The target was carboxymuconolactone decarboxylase from Desulfovibrionaceae.

Target sequence: MFLLDTQTRETAQGTVAEIFNAIPAQIDIPVPLQLMSASPGLMERQMQTIGYFRGHDRLSPALLASIRYVVSERIGYAPCSIFNAALLRAQGMSEAEIASLSCKPSETPLDETEAALLAFVTKSMEAPESVTRADIDALIEMGWRQSDILDAATQASNMMAAAHLNRVFVRP

Starting nanobody, numbered sequentially along the chain: QVQLVESGGGLVQPGGRLRLSCAASGFTFSDYAMQWYRQSPGTERELVAAIRSGDGRTDYGDSVKGRFTISRDNAKTTVYLEMNSLKPEDTATYYCSAVKGETLYWGRGTQVTVSS

Folding the sequences together gives this model.
């Protein structure tokens, strides 16, 4: 139950309807997306950000799904964990490899540079004030751009923000 | 219009067997990995079996390894789950899913009940 008036597939109009119609009819509208329908202007901008990550030419789909999976496990958001694990399985990760993402990312099919970035994102969530310039320089030496590092951390931060808003506006 | 329609569920005795089917339409089936999940009341969905597009590699949840077999028929756009040596713990709603990139479709589910 939403504490705000949200739109549904049946009630949506304008830009919200266009966004919902892009999601196949048999897929439930994700709760965070339905919450955004209370603010159509913000929803539109957030969909552009989602599109940026879907088209990302440096952060692979496997890495992005791994980041989302690790964050969702940390915050206890099972629907997101299930979703991202399904994506990782489709890309060839075993159950054991998926289970290793949060604590042993170097023991996954992610390459060494991707595993390092995932480990940095995990550190940034657990102990943000402990991040140092040396952490950043190590990633740059591996070939990551500053923008890649920020984008990866932004994926994690956006999920944490969405989970927080879910706790504010969504009730059982 | 995308559809995933599961069938073949029902009531079976322990040690019995069932074959689930999931008929797919509305997308290029051969491009999608197909997965089976199950969920009992009060639990989260868990993976049962997965089969990749392309090379057809399979993976299984630990509790069903050696008892269940996933397969796909791209010509019939159907994924199957052969369930043998069924246990009461296998009682759940079984869901078919199709995955490509960041697109994930779910079926409506079919009930499997193994009564002791």
């Amino acid at each position: 139950m939403f504490l705000l008036d949200t739109q549904t597939r049946e009630t949506a109009q304008g830009t919200v309807a266009e966004i919902f119609n892009a999601i196949p009819a048999q897929i439930d509208i994700p709760v965070p997306l339905q919450l955004m329908s209370a603010s159509p202007g913000l929803m539109e901008r957030q969909m552009q950000t989602i599109g940026y990550f879907r088209g990302h030419d440096r952060l692979s789909p496997a890495l992005l799904a791994s980041i989302r999976y690790v964050v969702s496990e940390r915050i206890g958001y099972a629907p997101c964990s299930i979703f991202n694990a399904a994506l990782l399985r489709a890309q060839g990760m075993s159950e054991a490899e998926i289970a290793s993402l949060s604590c042993k990312p170097s023991e996954t099919p992610l390459d060494e540079t991707e595993a390092a970035l995932l480990a940095f994102v995990t550190k940034s969530m657990e102990a943000p004030e402990s991040v140092t310039r040396a952490d950043i320089d190590a990633l740059i030496e591996m070939g990551w751009r500053q923008s890649d590092i920020l984008d990866a951390a932004t994926q994690a931060s956006n999920m944490m923000a969405a989970a927080h808003l879910n706790r504010v506006f969504v009730r059982p | 219009q995308v559809q995933l329609v599961e069938s073949g569920g029902g009531l079976v005795q322990p040690g019995g067997r069932l074959r689930l089917s999931c008929a797919a339409s509305g997308f290029t089936f051969s491009d999608y990995a197909m997965q089976w999940y199950r969920q009992s009341p009060g639990t989260e969905r868990e993976l049962v079996a997965a089969i990749r597009s392309g090379d057809g590699r399979t993976d299984y949840g630990d509790s069903v390894k050696g008892r269940f077999t996933i397969s796909r028929d791209n010509a019939k756009t159907t994924v199957y789950l052969e369930m043998n040596s069924l246990k009461p713990e296998d009682t759940a709603t079984y869901y078919c899913s199709a995955v490509k990139g960041e697109t994930l479709y779910w079926g409506r589910g079919t009930q499997v009940t193994v009564s002791s």

All structures and effects described here came from computer models, and none was checked at the bench.

## Variant 1: T103L

T103L appeared detrimental to predicted binding. The binder's T103, in CDR3, had no consistent contact with the target, yet with a larger, hydrophobic leucine there the complex could not be modelled reliably. The contacts offered no explanation.

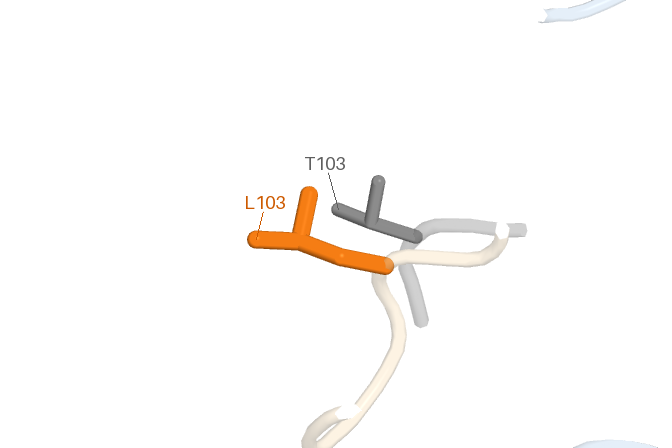
Close-up of T103L, with the old side chain in gray and the new one in orange; target residues, otherwise blue, are too distant to appear. In every panel, a dashed line is a polar contact in that particular model; some don't hold up in repeat predictions, and the text doesn't count them.

## Variant 2: E102D

Swapping in E102D was predicted to leave the nanobody a weaker binder. E102, in CDR3, formed salt bridges with the target's helical R54 and R68 and lay against its L87. The aspartate variant had no dependable binding mode. Aspartate keeps the charge but is one methylene shorter, so reach probably mattered here.

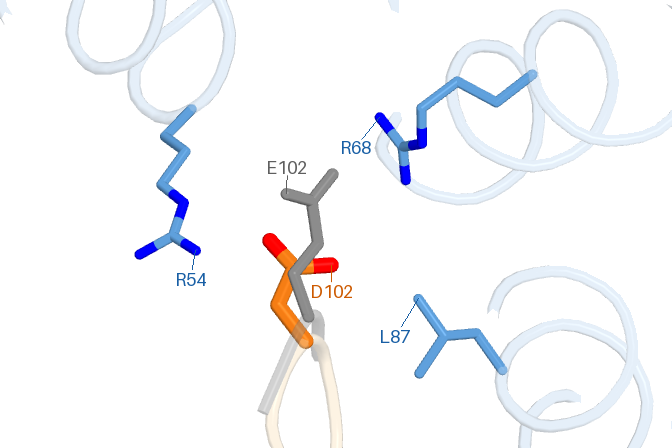
E102D with target residues R54, R68 and L87.

## Variant 3: G101D

In the G101D variant, predicted recognition of the target was about equal to that of the running best. Glycine and aspartate alike only grazed the target's L87 from CDR3. Elsewhere, the binder's Y37 met target I82, its R52 hydrogen-bonded to the backbone of target G92, and its D59 settled against target E95, while its E102 slipped off target L87. These shifts brought no net benefit, and the starting design remained the running best.

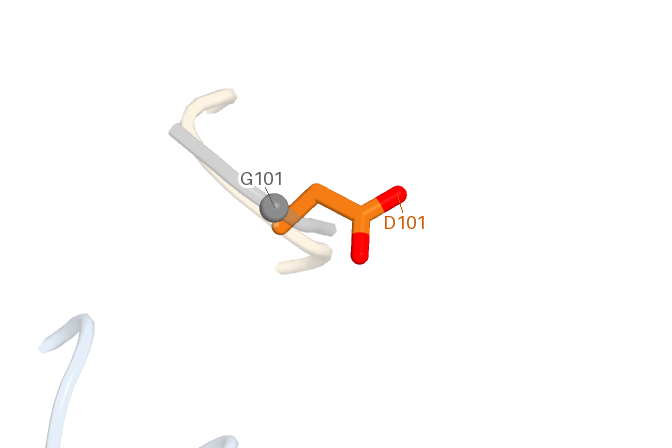
G101D, with no target residue near enough to be drawn.

## Variant 4: Y105E

The modelled grip of the Y105E variant on the target loosened. Y105, in CDR3, rested against P24 and I27 in a target loop, and the glutamate variant could not be placed with confidence. Those nonpolar side chains probably suited a broad aromatic ring better than a carboxylate, which prefers water.

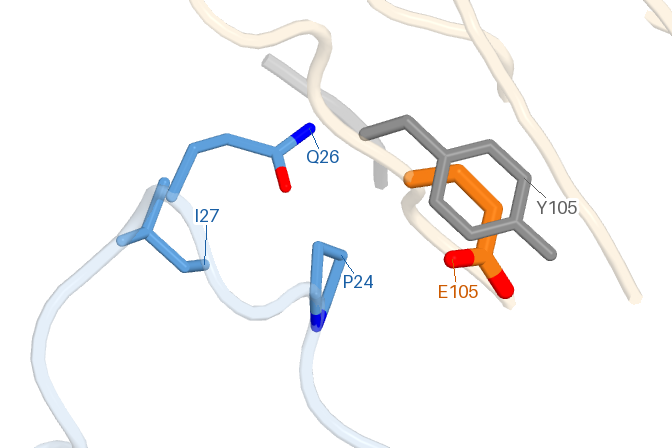
Y105E with target residues P24, Q26 and I27.

## Variant 5: L104M

L104M appeared to harm predicted binding. The CDR3 leucine sat against F83 and A86 on a target helix, whereas methionine gave no trustworthy complex. Both are hydrophobic, so the difference may have come from trading leucine's branched shape for a longer, more flexible chain.

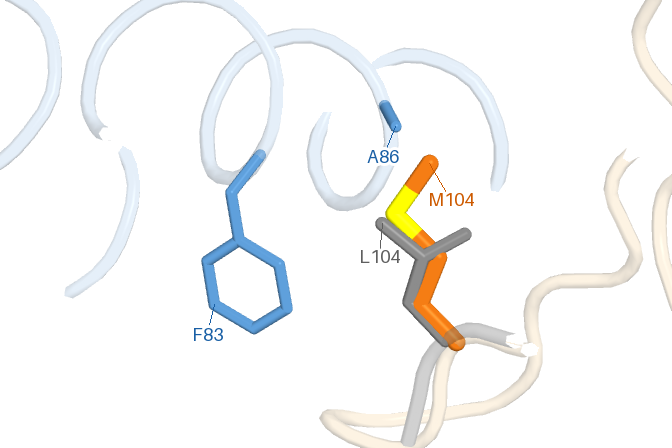
L104M with target residues F83 and A86.

## Variant 6: L47Y

Swapping in L47Y was expected to make the nanobody a stronger binder. At this framework position, tyrosine lay against the target's R89 and E95, just as leucine had. Its flat ring and polar tip may have suited these long, charged side chains better.

Elsewhere, the backbone of binder V2 gained a hydrogen bond to target Q26. Binder Q35 lost touch with target R89, binder D59 lost its hydrogen bond to the backbone of target E95, and binder E102 left target L87. L47Y was carried forward into the running best.

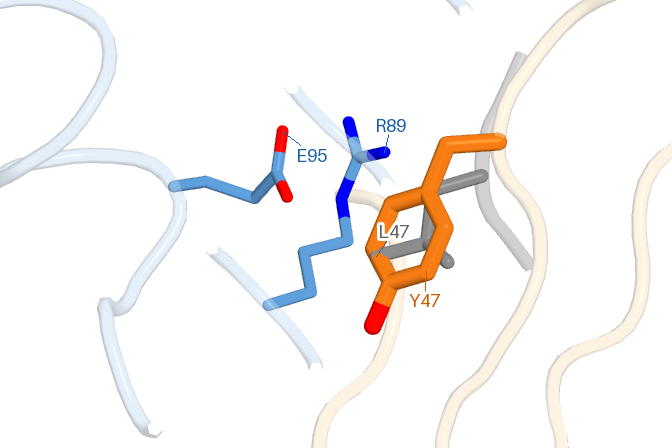
L47Y with target residues R89 and E95.

## Variant 7: Y47W

In the Y47W variant, predicted recognition was far poorer than in the running best. Tyrosine had fitted against the target's R89 and E95, but tryptophan left the binding mode uncertain. Being aromatic was apparently not enough, and the larger double ring may have been too bulky for this spot.

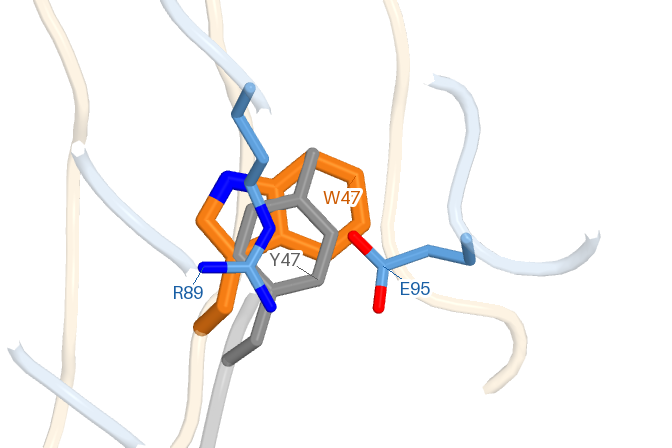
Y47W with target residues R89 and E95.

## Variant 8: V99E

The computed grip of the V99E variant loosened sharply. V99, in CDR3, nestled against the target's A86, L87 and A90, a nonpolar patch on a helix. No credible arrangement emerged with glutamate. Burying a charge against side chains that cannot pair with it is costly, which was the likely problem.

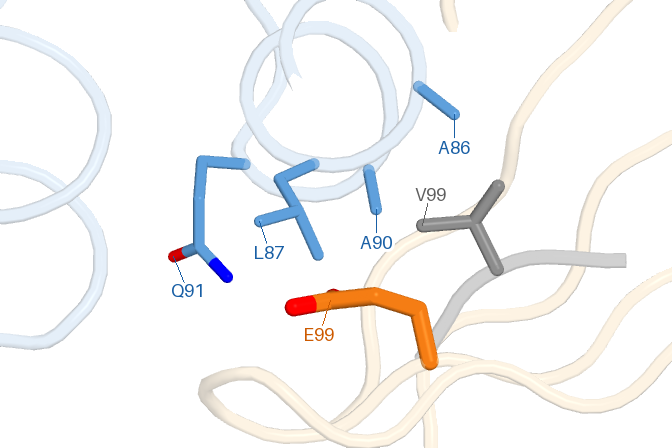
V99E with target residues A86, L87, A90 and Q91.

## Variant 9: L104I

L104I appeared unfavorable for predicted binding. In the running best, the binder's L104 leaned on target F83, while the isoleucine variant could not be positioned reliably. Isoleucine is the same size but branches closer to the backbone. Together with the methionine result, this suggested that the site needed leucine's particular shape as well as its hydrophobicity.

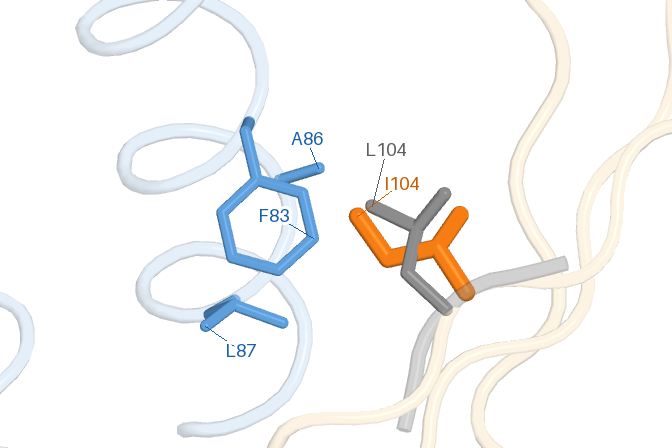
L104I with target residues F83, A86 and L87.

## Variant 10: T103K

Swapping in T103K was predicted to weaken binding. The binder's T103 now brushed the target's R54 and L87, and lysine yielded no convincing complex. Repulsion from R54 was conceivable, but could not account for the earlier result with neutral leucine. An inference covering both was that this part of CDR3 favored a compact residue such as threonine.

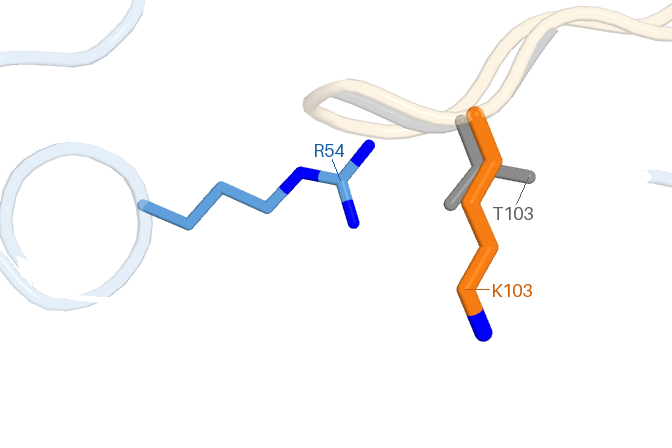
T103K with target residue R54.

## Variant 11: G101D

In the G101D variant, this time built with Y47 in place, predicted recognition improved over the running best. The binder's aspartate still only skimmed target L87, as glycine had, but binder Q35 regained its contact with target R89.

Any benefit was probably indirect, perhaps because aspartate restricts the CDR3 backbone more than glycine does. The same substitution had been neutral alongside L47, so its value seemed to depend on context. G101D joined L47Y in the running best.

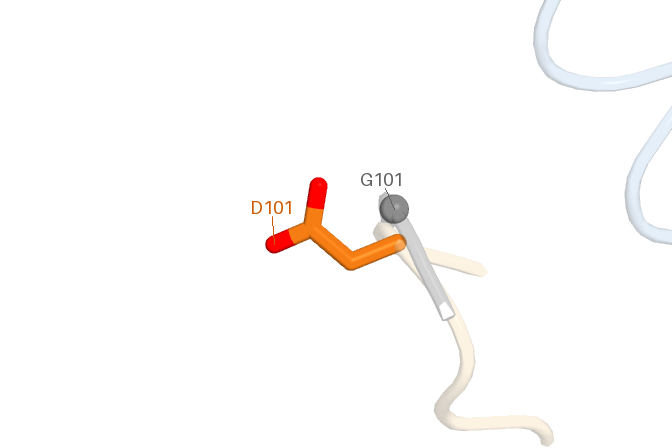
G101D in the Y47 background, with no target residue close enough to show.

## Variant 12: Y47M

The predicted grip of the Y47M variant slackened. Methionine touched the target's R89 and E95 just as tyrosine did, so the contact partners alone did not explain the drop. With leucine, methionine and tryptophan all behind tyrosine, the site seemed to favor a rigid ring of moderate size, possibly helped by the hydroxyl.

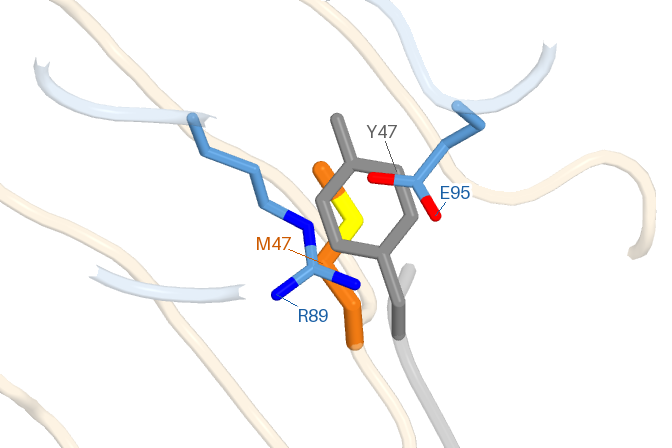
Y47M with target residues R89 and E95.

## Variant 13: R52V

R52V appeared highly beneficial to predicted binding. R52, in CDR2, had pressed against G92 in a target loop, whereas valine made only glancing contact with the target's R89, A90 and G92. Meanwhile, the binder's R57 gained a hydrogen bond to the backbone of that glycine.

The gain probably owed more to removing arginine than to valine's own contacts. A shorter, neutral side chain may have made room for R57 and relieved repulsion near target R89. R52V was kept, together with L47Y and G101D.

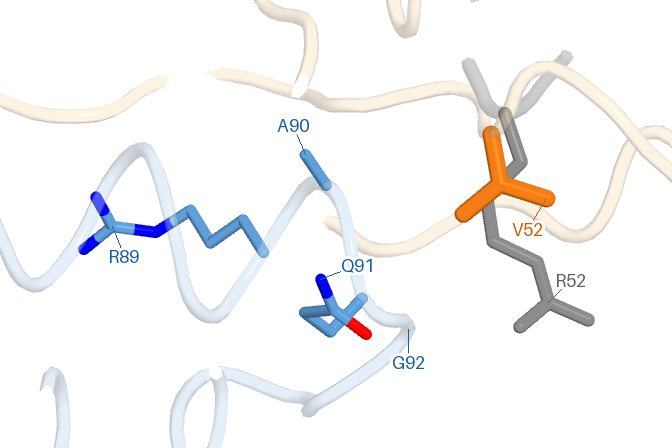
R52V with target residues R89, A90, Q91 and G92.

## Variant 14: D101Y

Swapping in D101Y was expected to leave the nanobody a much weaker binder. Its D101 had only a marginal contact with target L87, yet with tyrosine the model found no dependable binding mode. That light contact could hardly explain such a loss. Since glycine and aspartate were both tolerated, the bulky ring may have crowded the interface or distorted CDR3.

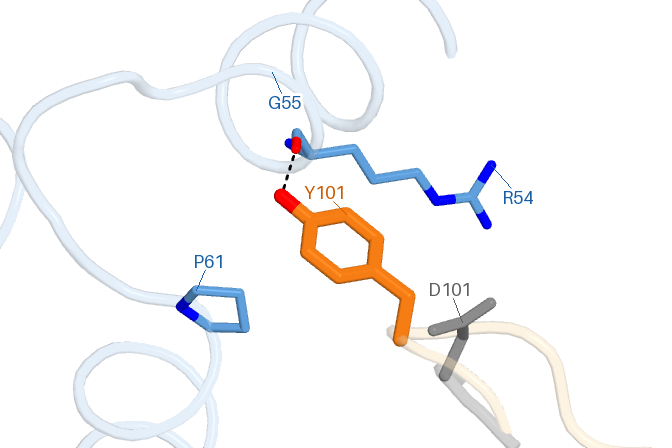
D101Y with target residues R54, G55 and P61.

## Variant 15: E102N

In the E102N variant, modelled recognition was poorer than in the running best. The binder's glutamate had paired with the target's R54 and R68 and rested on its L87. Asparagine, shorter and neutral, lost the salt bridges and only grazed those residues and target F83. A hydrogen bond from the backbone of binder V2 to target Q26 appeared, but evidently did not compensate.

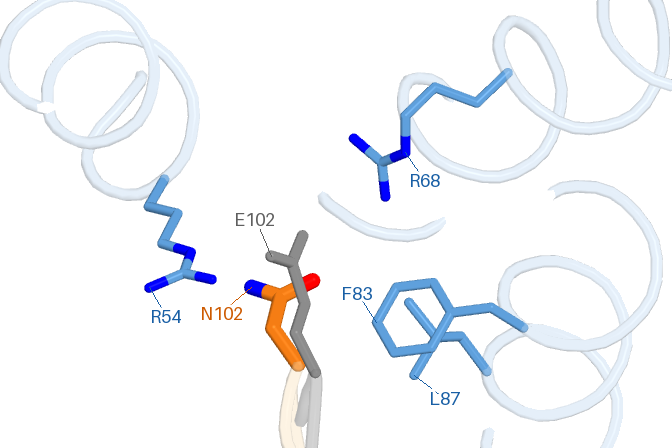
E102N with target residues R54, R68, F83 and L87.

## Variant 16: Y105N

The grip of the Y105N variant was predicted to loosen greatly. The binder's tyrosine covered the target's P24, Q26 and I27, while asparagine scarcely reached I27. Binder V2 also lost contact with target Q26, although binder L104 picked up target A86. As with glutamate, a smaller polar side chain seemed unable to replace the ring's broad surface.

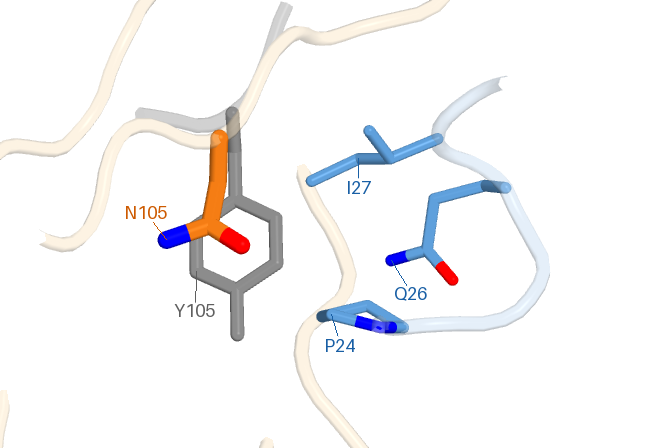
Y105N with target residues P24, Q26 and I27.

## Variant 17: Y105F

Y105F appeared detrimental to computed binding, though less so than Y105N. Phenylalanine kept the tyrosine's contacts with the target's P24, Q26 and I27, consistent with the ring doing much of the work. The missing hydroxyl seemed to matter too, but it had shown no hydrogen bond to the target, so its role remained unclear.

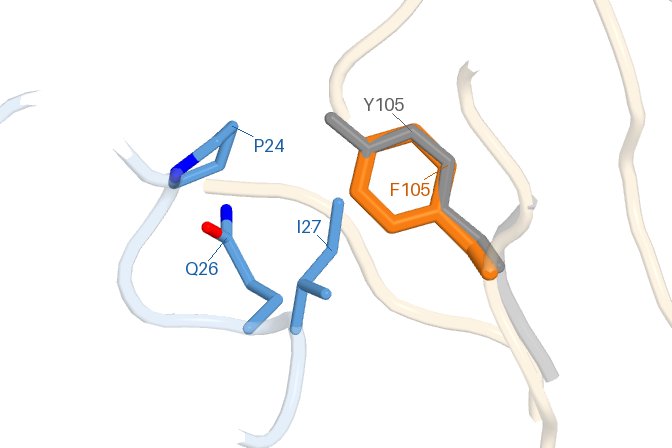
Y105F with target residues P24, Q26 and I27.

## Variant 18: E102F

Swapping in E102F was predicted to leave a far weaker binder. Phenylalanine lay against target R54 but gave up glutamate's salt bridges to R54 and R68 and its contact with target L87. The binder's Y105 also lost touch with target Q26. Taken with the aspartate and asparagine variants, this suggested that the position needed both a negative charge and glutamate's length.

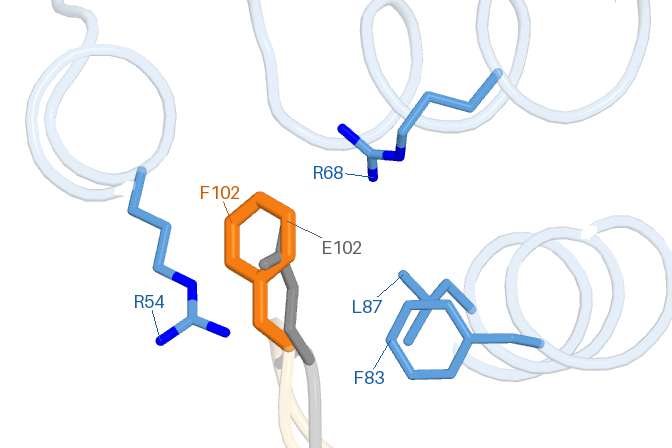
E102F with target residues R54, R68, F83 and L87.

## What the predictions favored

The best design overall carried L47Y, R52V and G101D. It was predicted to bind far better than the starting nanobody, with a confidently modelled interface.

Final sequence: QVQLVESGGGLVQPGGRLRLSCAASGFTFSDYAMQWYRQSPGTEREYVAAIVSGDGRTDYGDSVKGRFTISRDNAKTTVYLEMNSLKPEDTATYYCSAVKDETLYWGRGTQVTVSS

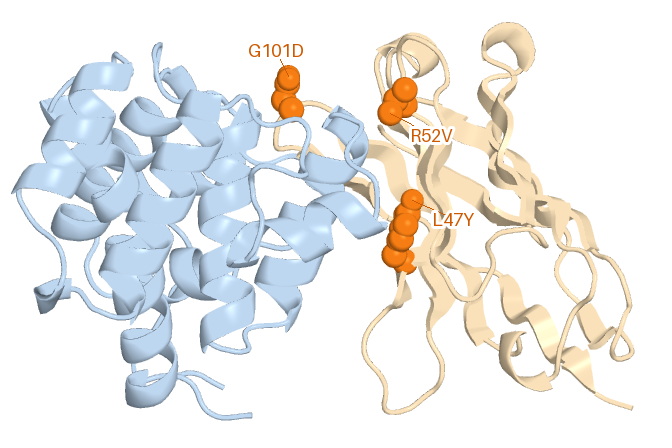
The whole final complex, with the target in pale blue, the binder in pale orange and the side chains that differ from the start as orange spheres.

In CDR3, the predictions favored keeping the main contacts as they were. Binder E102 supplied a long, acidic side chain for target R54 and R68. Binder V99 offered a small hydrophobic group to target A86, L87 and A90, and binder L104 fitted against target F83. The ring of binder Y105 covered target P24, Q26 and I27.

Outside CDR3, they favored tyrosine at binder position 47, against target R89 and E95. They also favored a small, neutral valine at 52, with binder R57 bonding to the backbone of target G92. Binder Q35, Y37 and D59 hydrogen-bonded to the target's A86 backbone, R89 and E95 backbone, respectively, but were never varied. At the edge of the interface, the binder did best with compact residues: threonine at 103 and, once Y47 was present, aspartate at 101.

The models argued against glutamate at binder positions 99 and 105, shortening or neutralizing E102, and adding bulk at 101 or 103. Even the conservative substitutions Y47W, L104I, L104M and Y105F lowered predicted binding, so this target appeared to want a close match in shape as well as chemistry.